Interviewer: A helix of YgiN, the quinol monooxygenase from Microbulbifer, presents a glutamate that the starting antibody Fv meets with both charged and greasy side chains. Here are the two proteins, numbered sequentially along each chain.

Target: MDGYTVSVVFEANNDQVEEMEEVVKDVYLPSIRESGMREYRWYRSRQNPNTFLLFMTWDSQAAFQAHVNTPHIQKAEADFVSKGILVKPAPESYWQYIKP

Starting Fv: VH: EVQLVESGGDLVKPGGSLKLSCAASGFTRPPIGESWVRQTPDKRLEWVATIDNYDGKTYYPDSVKGRFTISRDNAKNTLYLQMSSLKSEDSAMYYCARFIFTFKEITRYWGQGTLVTVSA VL: DIVMTQSPSSLTVTAGEKVTMSCTSSQSNKKSERHNNLLTWYQQKPGQPPKVLIYWISYRYSGVPDRFTGSGSGTDFTLTISSVQAEDLAVYYCQNFHGNPQTFGGGTKLELK

Here is the predicted structure of the unmutated complex.
């Protein structure tokens, strides 16, 4: 099964990079322990040190929706708001696996 | 369809008490915060209470602190505002509101409001 | 506390005219500017609750027509309606987003001739 693959690019305010790193740490372990998680990887941009990529694959769209409703994602969203971490919206991008 | 329905607004005398309710339905995402915001007769919007859904912390402006208590019943998906020591300046249309922040969008849903009138 | 100031308090225009209204935050430090990035415009039509129109300064909420444009940075923000329609009769509120306290602008009332 192809799974449900989502990526998100987060651009943090320059004075909030450490706060973004704390969010990444806080969500990582709880997220990889969720039912239906296949891949959950964070990356830093080599070009822009304030830019982060989240790349993830779930068993299904339903598993992804369960993920976005977890307490650890709610906390991350609350932190983004209260601390003003992001420069702009971080829309989700959806991907289809290409089996060569 | 998402829906927020306030109830419990009434005419009360100064010094009285009133409890407002807000029943939520149709939401597929939990809010990061739930609030009461009132609109006074001059159309100004004034925030009066927030409960933070992640940890349950509550926040109030000085104008209502000690008199108003926000609470939530997660099982009933209902938000409450307990008001006491009501004053004439508390007269307003009271809206409940859900703040939903996702990484891709920010939105706030508002109910239709419930009218509170404080008059001798 | 941050004060959000809107001007003008009211506008009377003919349908099809371009309308611009402003919203100004009282603080310009880095913390308040981060919160101002979450600047939200609400539309409240007569007899209805407010609805999100624009979020994050310039992003139109789903279903909002292209004639609505938000812009600005720092402490100074504008909402523009390129060609006012009859259904745009409303009061428009801004709010810089931050956790608590929450503050709203005083509103700009749009009326049609």
């Amino acid at each position: 099964m192809d799974g449900y693959t989502v990526s998100v690019v987060f651009e943090a305010n320059n004075d909030q990079v450490e706060e973004m790193e704390e969010v990444v740490k806080d969500v990582y372990l709880p997220s990889i322990r969720e039912s239906g998680m296949r891949e959950y990887r964070w990356y830093r941009s080599r070009q822009n040190p304030n830019t982060f990529l989240l790349f993830m694959t779930w068993d299904s769209q339903a598993a992804f929706q369960a993920h976005v409703n977890t307490p650890h994602i709610q906390k991350a969203e609350a932190d983004f708001v209260s601390k003003g971490i992001l420069v702009k919206p971080a829309p989700e991008s959806y991907w289809q696996y290409i089996k060569p | 369809e998402v829906q927020l329905v306030e109830s419990g607004g009434d005419l009360v005398k100064p010094g009285g008490s009133l409890k407002l309710s807000c029943a939520a339905s149709g939401f597929t995402r939990p809010p990061i915060g739930e609030s009461w915001v009132r609109q006074t007769p001059d159309k100004r919007l004034e925030w009066v209470a927030t409960i933070d859904n992640y940890d349950g912390k509550t926040y109030y402006p000085d104008s209502v602190k000690g008199r108003f208590t926000i609470s939530r019943d997660n099982a009933k998906n209902t938000l409450y505002l307990q008001m006491s020591s009501l004053k004439s300046e508390d007269s307003a249309m009271y809206y409940c509101a859900r703040f939903i922040f996702t990484f891709k969008e920010i939105t706030r849903y508002w109910g239709q409001g419930t009218l509170v009138t404080v008059s001798a | 506390d941050i004060v959000m100031t809107q001007s003008p308090s009211s506008l009377t225009v003919t349908a099809g005219e371009k309308v611009t209204m402003s919203c100004t935050s009282s603080q310009s430090n880095k913390k308040s500017e981060r919160h101002n990035n979450l600047l939200t415009w609400y539309q409240q039509k007569p007899g209805q609750p407010p609805k999100v129109l624009i979020y994050w300064i310039s992003y139109r909420y789903s279903g909002v027509p292209d004639r609505f444009t938000g812009s600005g940075s720092g402490t100074d923000f504008t909402l523009t309606i390129s060609s006012v329609q009859a259904e745009d009769l409303a009061v428009y509120y801004c709010q810089n987003f931050h956790g608590n306290p929450q503050t709203f602008g005083g509103g700009t009332k749009l009326e049609l001739k």

How should we read what follows?

Designer: Every structure and outcome is a model's prediction, and real binding may differ. That glutamate is the target's E77. The parent is the best design so far, and each mutant is compared with it.

Interviewer: With heavy-chain F101L + light-chain R34L, would the Fv lose its grip?

Designer: Yes, its predicted grip loosens greatly. In CDR-H3, F101 covers the target's E77, F80 and V81, while leucine reaches only V81. In CDR-L1, R34 forms a salt bridge with target D15 and a hydrogen bond to the K83 backbone. Leucine can make neither and just rests against N13.

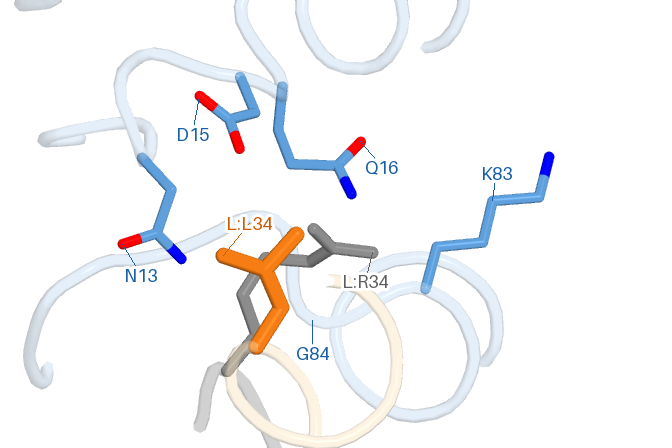
Light-chain R34L beside target N13, D15 and K83, with the old side chain gray, the new one orange and the target's residues blue. Dashes in these pictures mark polar contacts in a single prediction; the description keeps to bonds found in a majority of the models.

Interviewer: Is heavy-chain I32Y + Y54F + light-chain R34S a downgrade?

Designer: Yes, a predicted downgrade. Position 32 in CDR-H1 leaves target E77 and position 54 in CDR-H2 leaves K75, both settling on A78. Serine at light-chain 34 is short and uncharged, and losing the D15 salt bridge may contribute.

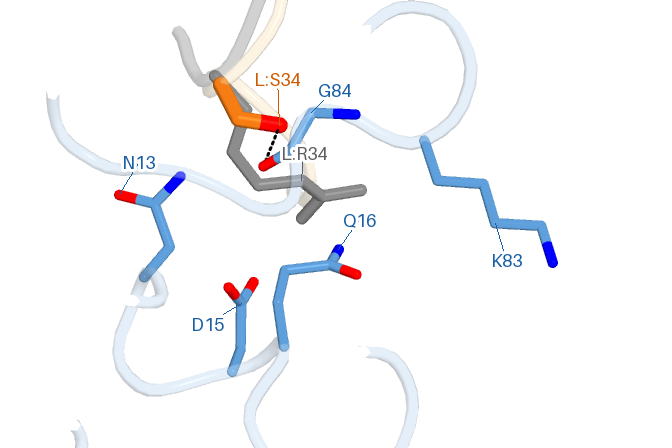
Light-chain R34S near target N13, D15 and G84.

Interviewer: True or false: heavy-chain T102P + K104S changes binding very little.

Designer: True, as modelled. In CDR-H3, position 102 has no lasting contact either way, and serine gives up the lysine's contact with target P91. Heavy-chain R29 gains a salt bridge with target E92, perhaps compensating. The parent stays.

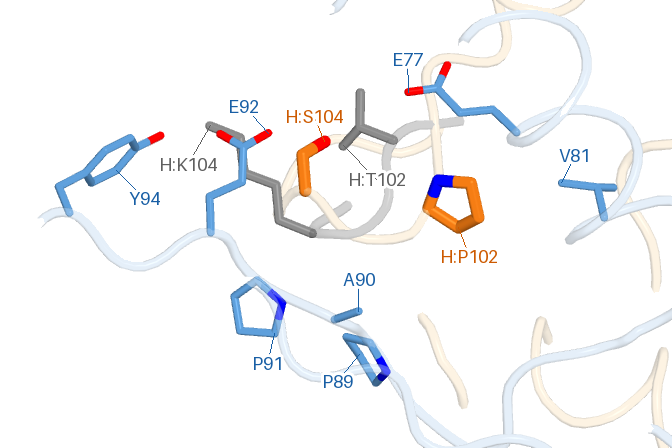
Heavy-chain T102P + K104S with target E77, P91 and E92.

Interviewer: Pick the word for heavy-chain P30K + I32L + light-chain H35L: stronger or weaker?

Designer: Stronger, the model predicts, so this becomes the parent. In CDR-H1, K30 still lies against target N69 and Q74 and adds a backbone hydrogen bond to N69, plausibly because proline lacks an amide hydrogen. L32 spreads from E77 onto Q74 and A78. In CDR-L1, L35 trades a hydrogen bond to the target's S82 backbone for contact with K83. The credit can't be divided.

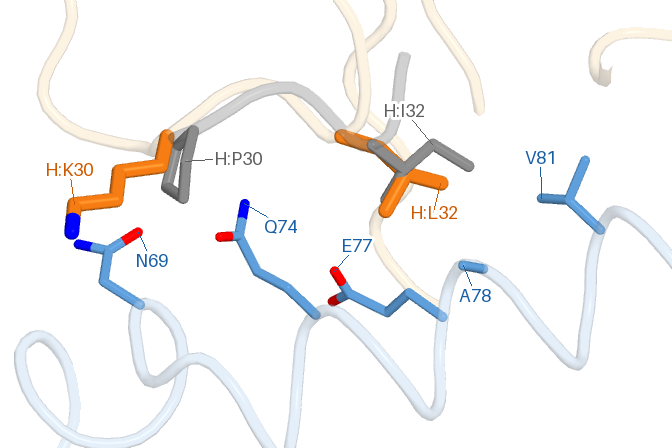
Heavy-chain P30K + I32L with target N69, Q74, E77 and A78.

Interviewer: Is heavy-chain R29H + F103Y + light-chain W56I likely to hurt?

Designer: Yes, the predicted harm is large, and the model cannot place the Fv reliably, so the new contacts are unknown. In the parent, CDR-H1's R29 pairs with target E77, CDR-H3's F103 nestles against F10 and F80, and CDR-L2's W56 covers L86 through P89. Removing the charge, adding a hydroxyl or shrinking the tryptophan could each be responsible.

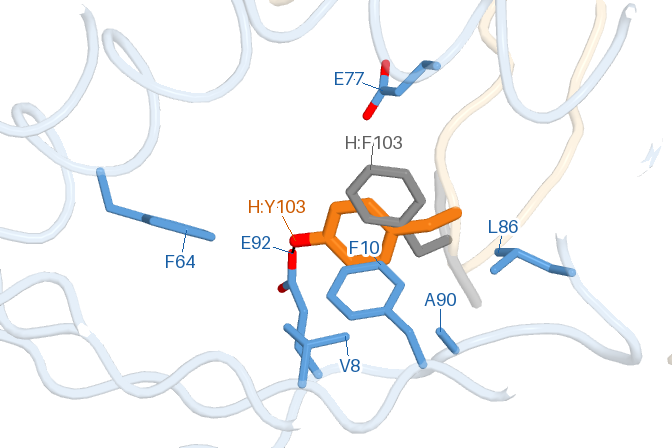
Heavy-chain F103Y among target F10, E77, L86 and A90.

Interviewer: Which binds more tightly, heavy-chain Y54F + light-chain R34Y or the parent?

Designer: The parent, by prediction. F54 keeps target K75 but loses Q74 and A78. Y34 covers the same residues as arginine and hydrogen-bonds to target D15, yet lacks the charge and the bond to K83's backbone. Light-chain K30 picks up a salt bridge with D15, apparently without making up the difference.

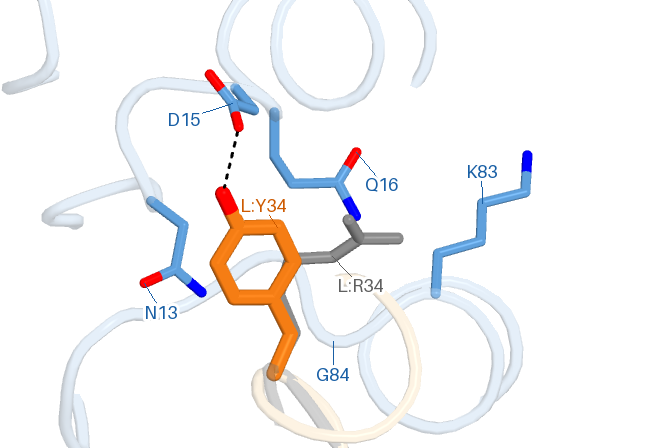
Light-chain R34Y with target N13, D15, Q16 and G84.

Interviewer: Would heavy-chain R29K + I106S loosen the hold?

Designer: No, the computed hold tightens, and both swaps carry forward. K29 preserves the salt bridge with target E77 and hydrogen-bonds to the V68 backbone. Position 106 in CDR-H3 has no stable contact before or after, but nearby K104 moves from target P91 to a salt bridge with E92 and a hydrogen bond to Y94. Either swap may be behind the gain.

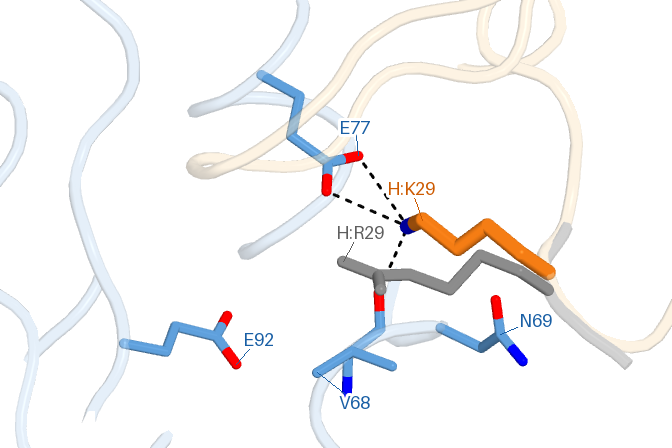
Heavy-chain R29K with target V68, N69 and E77.

Interviewer: Should heavy-chain L32F + K104I count as a step down?

Designer: Yes, a steep one in the prediction. F32 keeps target A78 and V81 but loses E77, so a ring may fit this helix less well. I104 touches target P91 and E92, but a hydrocarbon cannot reproduce the lysine's bonds to E92 and Y94.

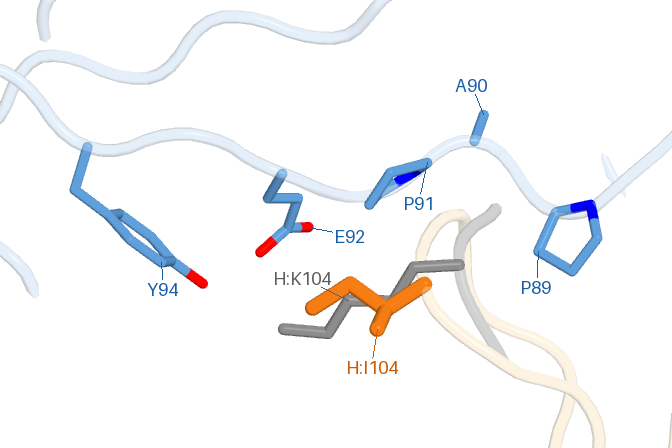
Heavy-chain K104I with target P91, E92 and Y94.

Interviewer: True or false: heavy-chain T28S + light-chain R34F + L38M makes little difference.

Designer: False; predicted binding deteriorates sharply. S28 in CDR-H1 keeps its backbone bond to target N69, and M38 in CDR-L1 still meets V81. F34 covers the arginine's patch without bonding to D15 or K83, which suggests that filling the space is not enough.

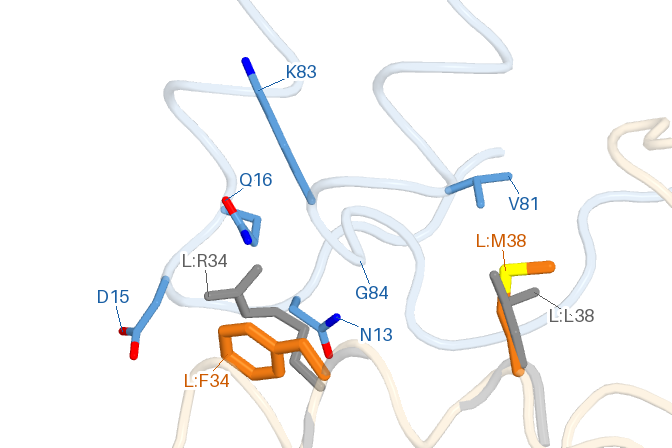
Light-chain R34F + L38M with target D15, V81 and K83.

Interviewer: Stronger or weaker with heavy-chain L32W + Y54S + F99M?

Designer: Much weaker, as computed. The bulky W32 loses target E77, little S54 leaves K75, and M99 in CDR-H3 leaves V81. Heavy-chain T28 and K30 also lose their backbone bonds to target N69, as though CDR-H1 were displaced.

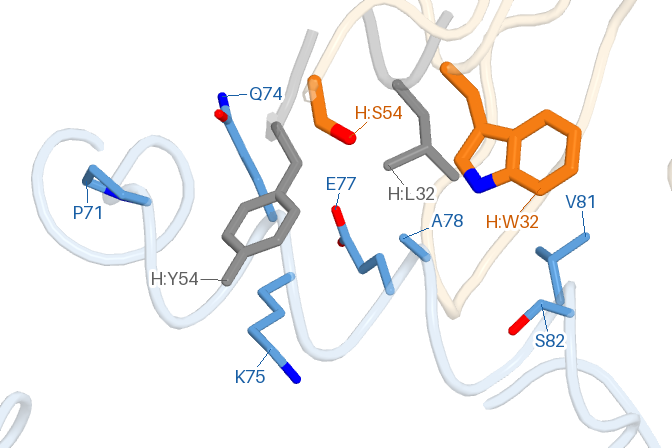
Heavy-chain L32W + Y54S with target K75, E77, A78 and V81.

Interviewer: Does heavy-chain K29D + P31N harm the interaction?

Designer: Yes, severely, the model says. Aspartate puts a negative charge where lysine paired with target E77, and it makes no lasting contact. Beside it in CDR-H1, N31 loses the proline's backbone bond to target Q74. Heavy-chain K30 takes over E77 and V68, but the loop's bonds to N69 disappear.

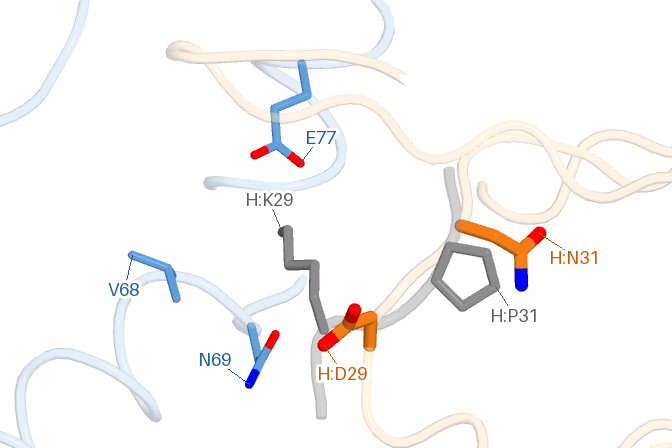
Heavy-chain K29D + P31N with target V68, N69 and E77.

Interviewer: Compare light-chain L35W + N37S + L38G with the parent. Which holds tighter?

Designer: The parent, by a wide predicted margin. All three sit in CDR-L1. W35 loses target K83 despite its size, S37 only grazes G84, and glycine has no side chain to replace L38 on V81. The leucines probably supply useful nonpolar contact with this helix.

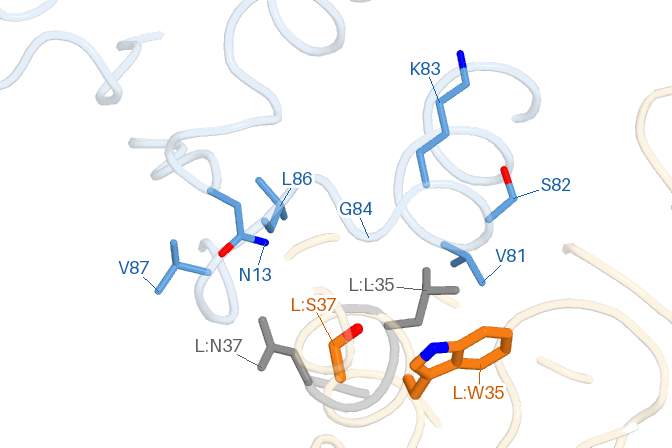
Light-chain L35W + N37S with target N13, K83 and G84.

Interviewer: Would heavy-chain K29A + F101G + light-chain Y55W cost any grip?

Designer: Yes, a great deal is expected to go. A29 cannot pair with target E77, and G101 abandons F80 and V81. The framework residue W55 settles on target P89, which tyrosine only brushes, but that seems a poor exchange.

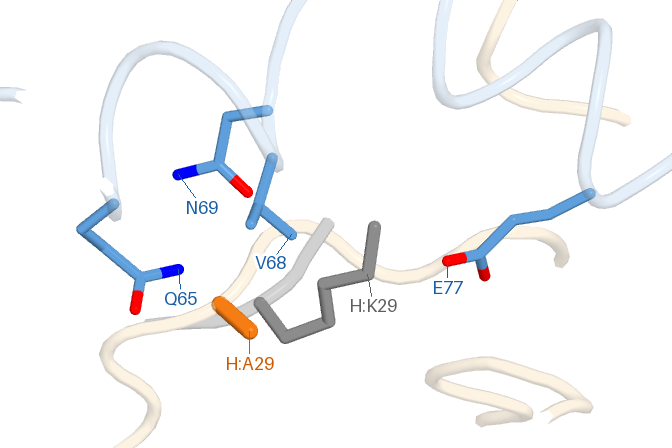
Heavy-chain K29A with target Q65, V68, N69 and E77.

Interviewer: Is heavy-chain P31L + light-chain Y55W a downgrade?

Designer: Yes, a large predicted one. W55 again meets target P89. L31 loses the backbone bond to target Q74, while heavy-chain T28 lets go of N69, and K29 of V68 and E77. Proline may hold CDR-H1 in shape, though neither swap appears alone.

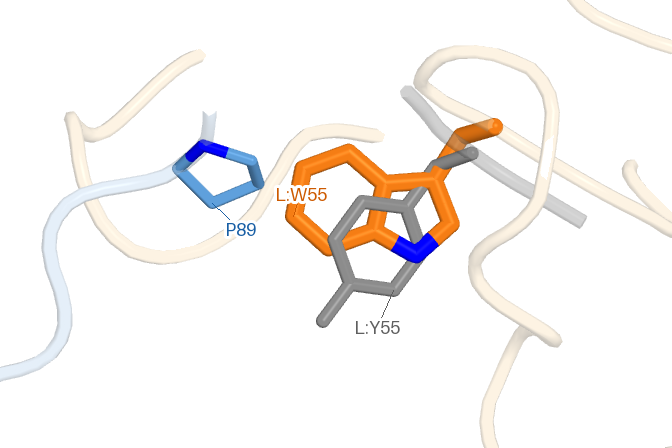
Light-chain Y55W beside target P89.

Interviewer: True or false: heavy-chain T28Y + L32F + F99E leaves binding much as it is.

Designer: False; modelled binding falls a long way. Y28 keeps the backbone bond to target N69, but F32 again loses E77. E99 loses target V81 and brings a charge toward a nonpolar spot, which may be costly.

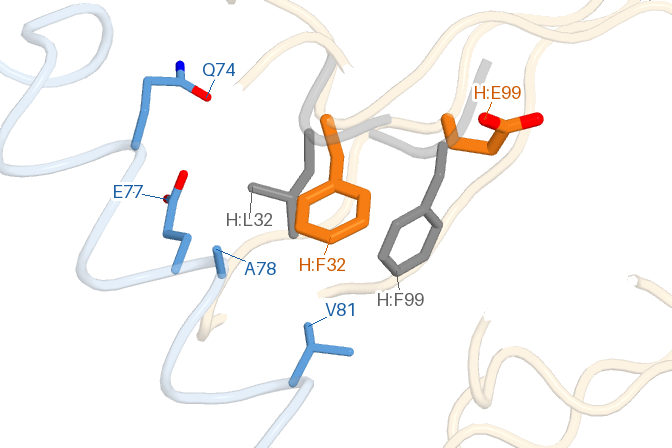
Heavy-chain L32F + F99E with target E77, A78 and V81.

Interviewer: Which word fits heavy-chain K30N + F101S, stronger or weaker?

Designer: Weaker, by prediction. N30 keeps the backbone bond to target N69 but loses the lysine's packing against N69 and Q74. S101 merely skims target E77 and V81, probably too small and polar to replace the ring.

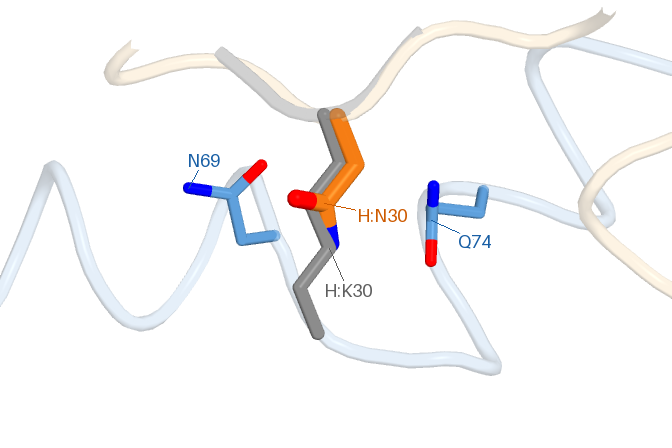
Heavy-chain K30N with target N69 and Q74.

Interviewer: Is heavy-chain F99M + light-chain N37K + G99L likely to hurt?

Designer: No, it is predicted to help, and it becomes the parent. Where N37 hardly reaches the target, the longer K37 hydrogen-bonds to N13 and lies against V87. Heavy-chain M99 gives up target V81, and light-chain 99 in CDR-L3 has no stable contact either way. K37 is the visible explanation, but it isn't isolated.

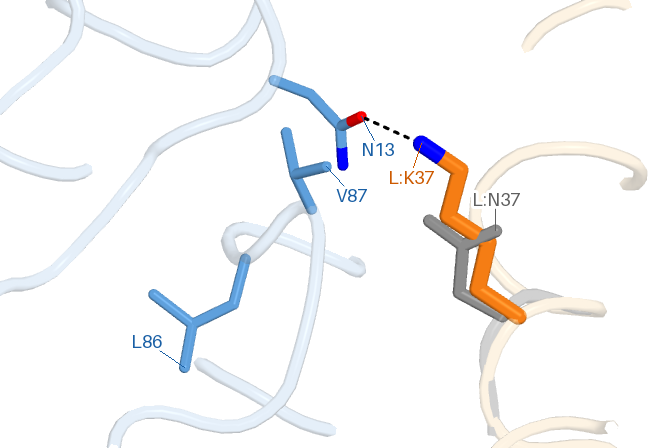
Light-chain N37K with target N13, L86 and V87.

Interviewer: Which binds more tightly, heavy-chain K30P + T102S + K104S or the parent?

Designer: The parent, the model predicts. Proline at 30 forfeits the backbone bond to target N69, and S104 keeps P91 but loses the E92 salt bridge. Position 102 only grazes target E77 either way. The earlier K104S mutant had no such bridge to lose at 104, which may explain its milder outcome.

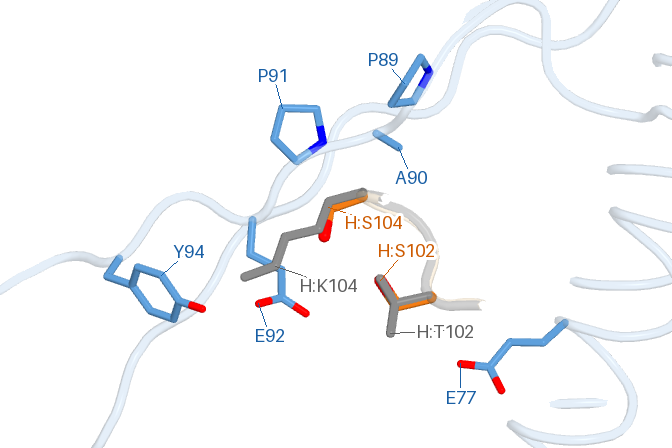
Heavy-chain T102S + K104S with target E77, P91 and E92.

Interviewer: Which design comes out best overall?

Designer: The current parent, with heavy-chain R29K + P30K + I32L + F99M + I106S and light-chain H35L + N37K + G99L. Its predicted binding is far better than the start's, and its interface is modelled with confidence.

Final Fv: VH: EVQLVESGGDLVKPGGSLKLSCAASGFTKKPLGESWVRQTPDKRLEWVATIDNYDGKTYYPDSVKGRFTISRDNAKNTLYLQMSSLKSEDSAMYYCARMIFTFKESTRYWGQGTLVTVSA VL: DIVMTQSPSSLTVTAGEKVTMSCTSSQSNKKSERLNKLLTWYQQKPGQPPKVLIYWISYRYSGVPDRFTGSGSGTDFTLTISSVQAEDLAVYYCQNFHLNPQTFGGGTKLELK

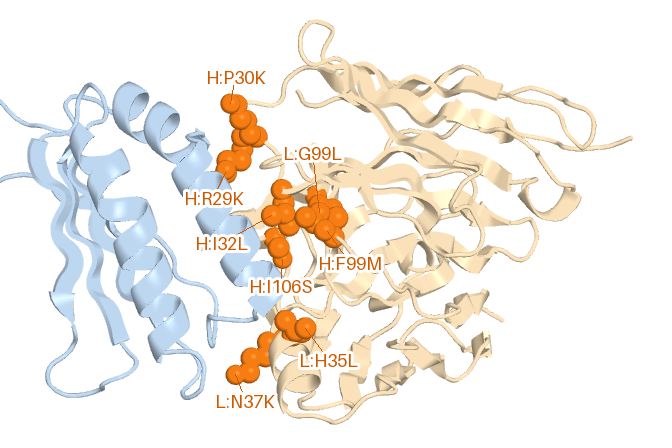
The final complex, with the target pale blue, the binder pale orange and side chains that differ from the start as orange spheres.

Interviewer: So what does this target want from a binder?

Designer: The predictions favor positive charges facing its acidic residues: lysine at heavy-chain 29 for E77, lysine at heavy-chain 104 for E92, and arginine at light-chain 34 for D15. Between them, they favor phenylalanines at heavy-chain 101 and 103 over target F10, F80 and V81, leucines at heavy-chain 32 and light-chain 35 and 38 along the helix, and light-chain W56 across target L86 to P89. At the edges, they favor heavy-chain K30 bonding to target N69 through its backbone, heavy-chain P31 beside it, heavy-chain Y54 on target K75, and light-chain K37 reaching target N13.

They disfavor stripping or reversing those charges, shrinking heavy-chain F101, putting a ring at heavy-chain 32, or replacing heavy-chain P31. Because the swaps come in groups, each of these preferences is an inference.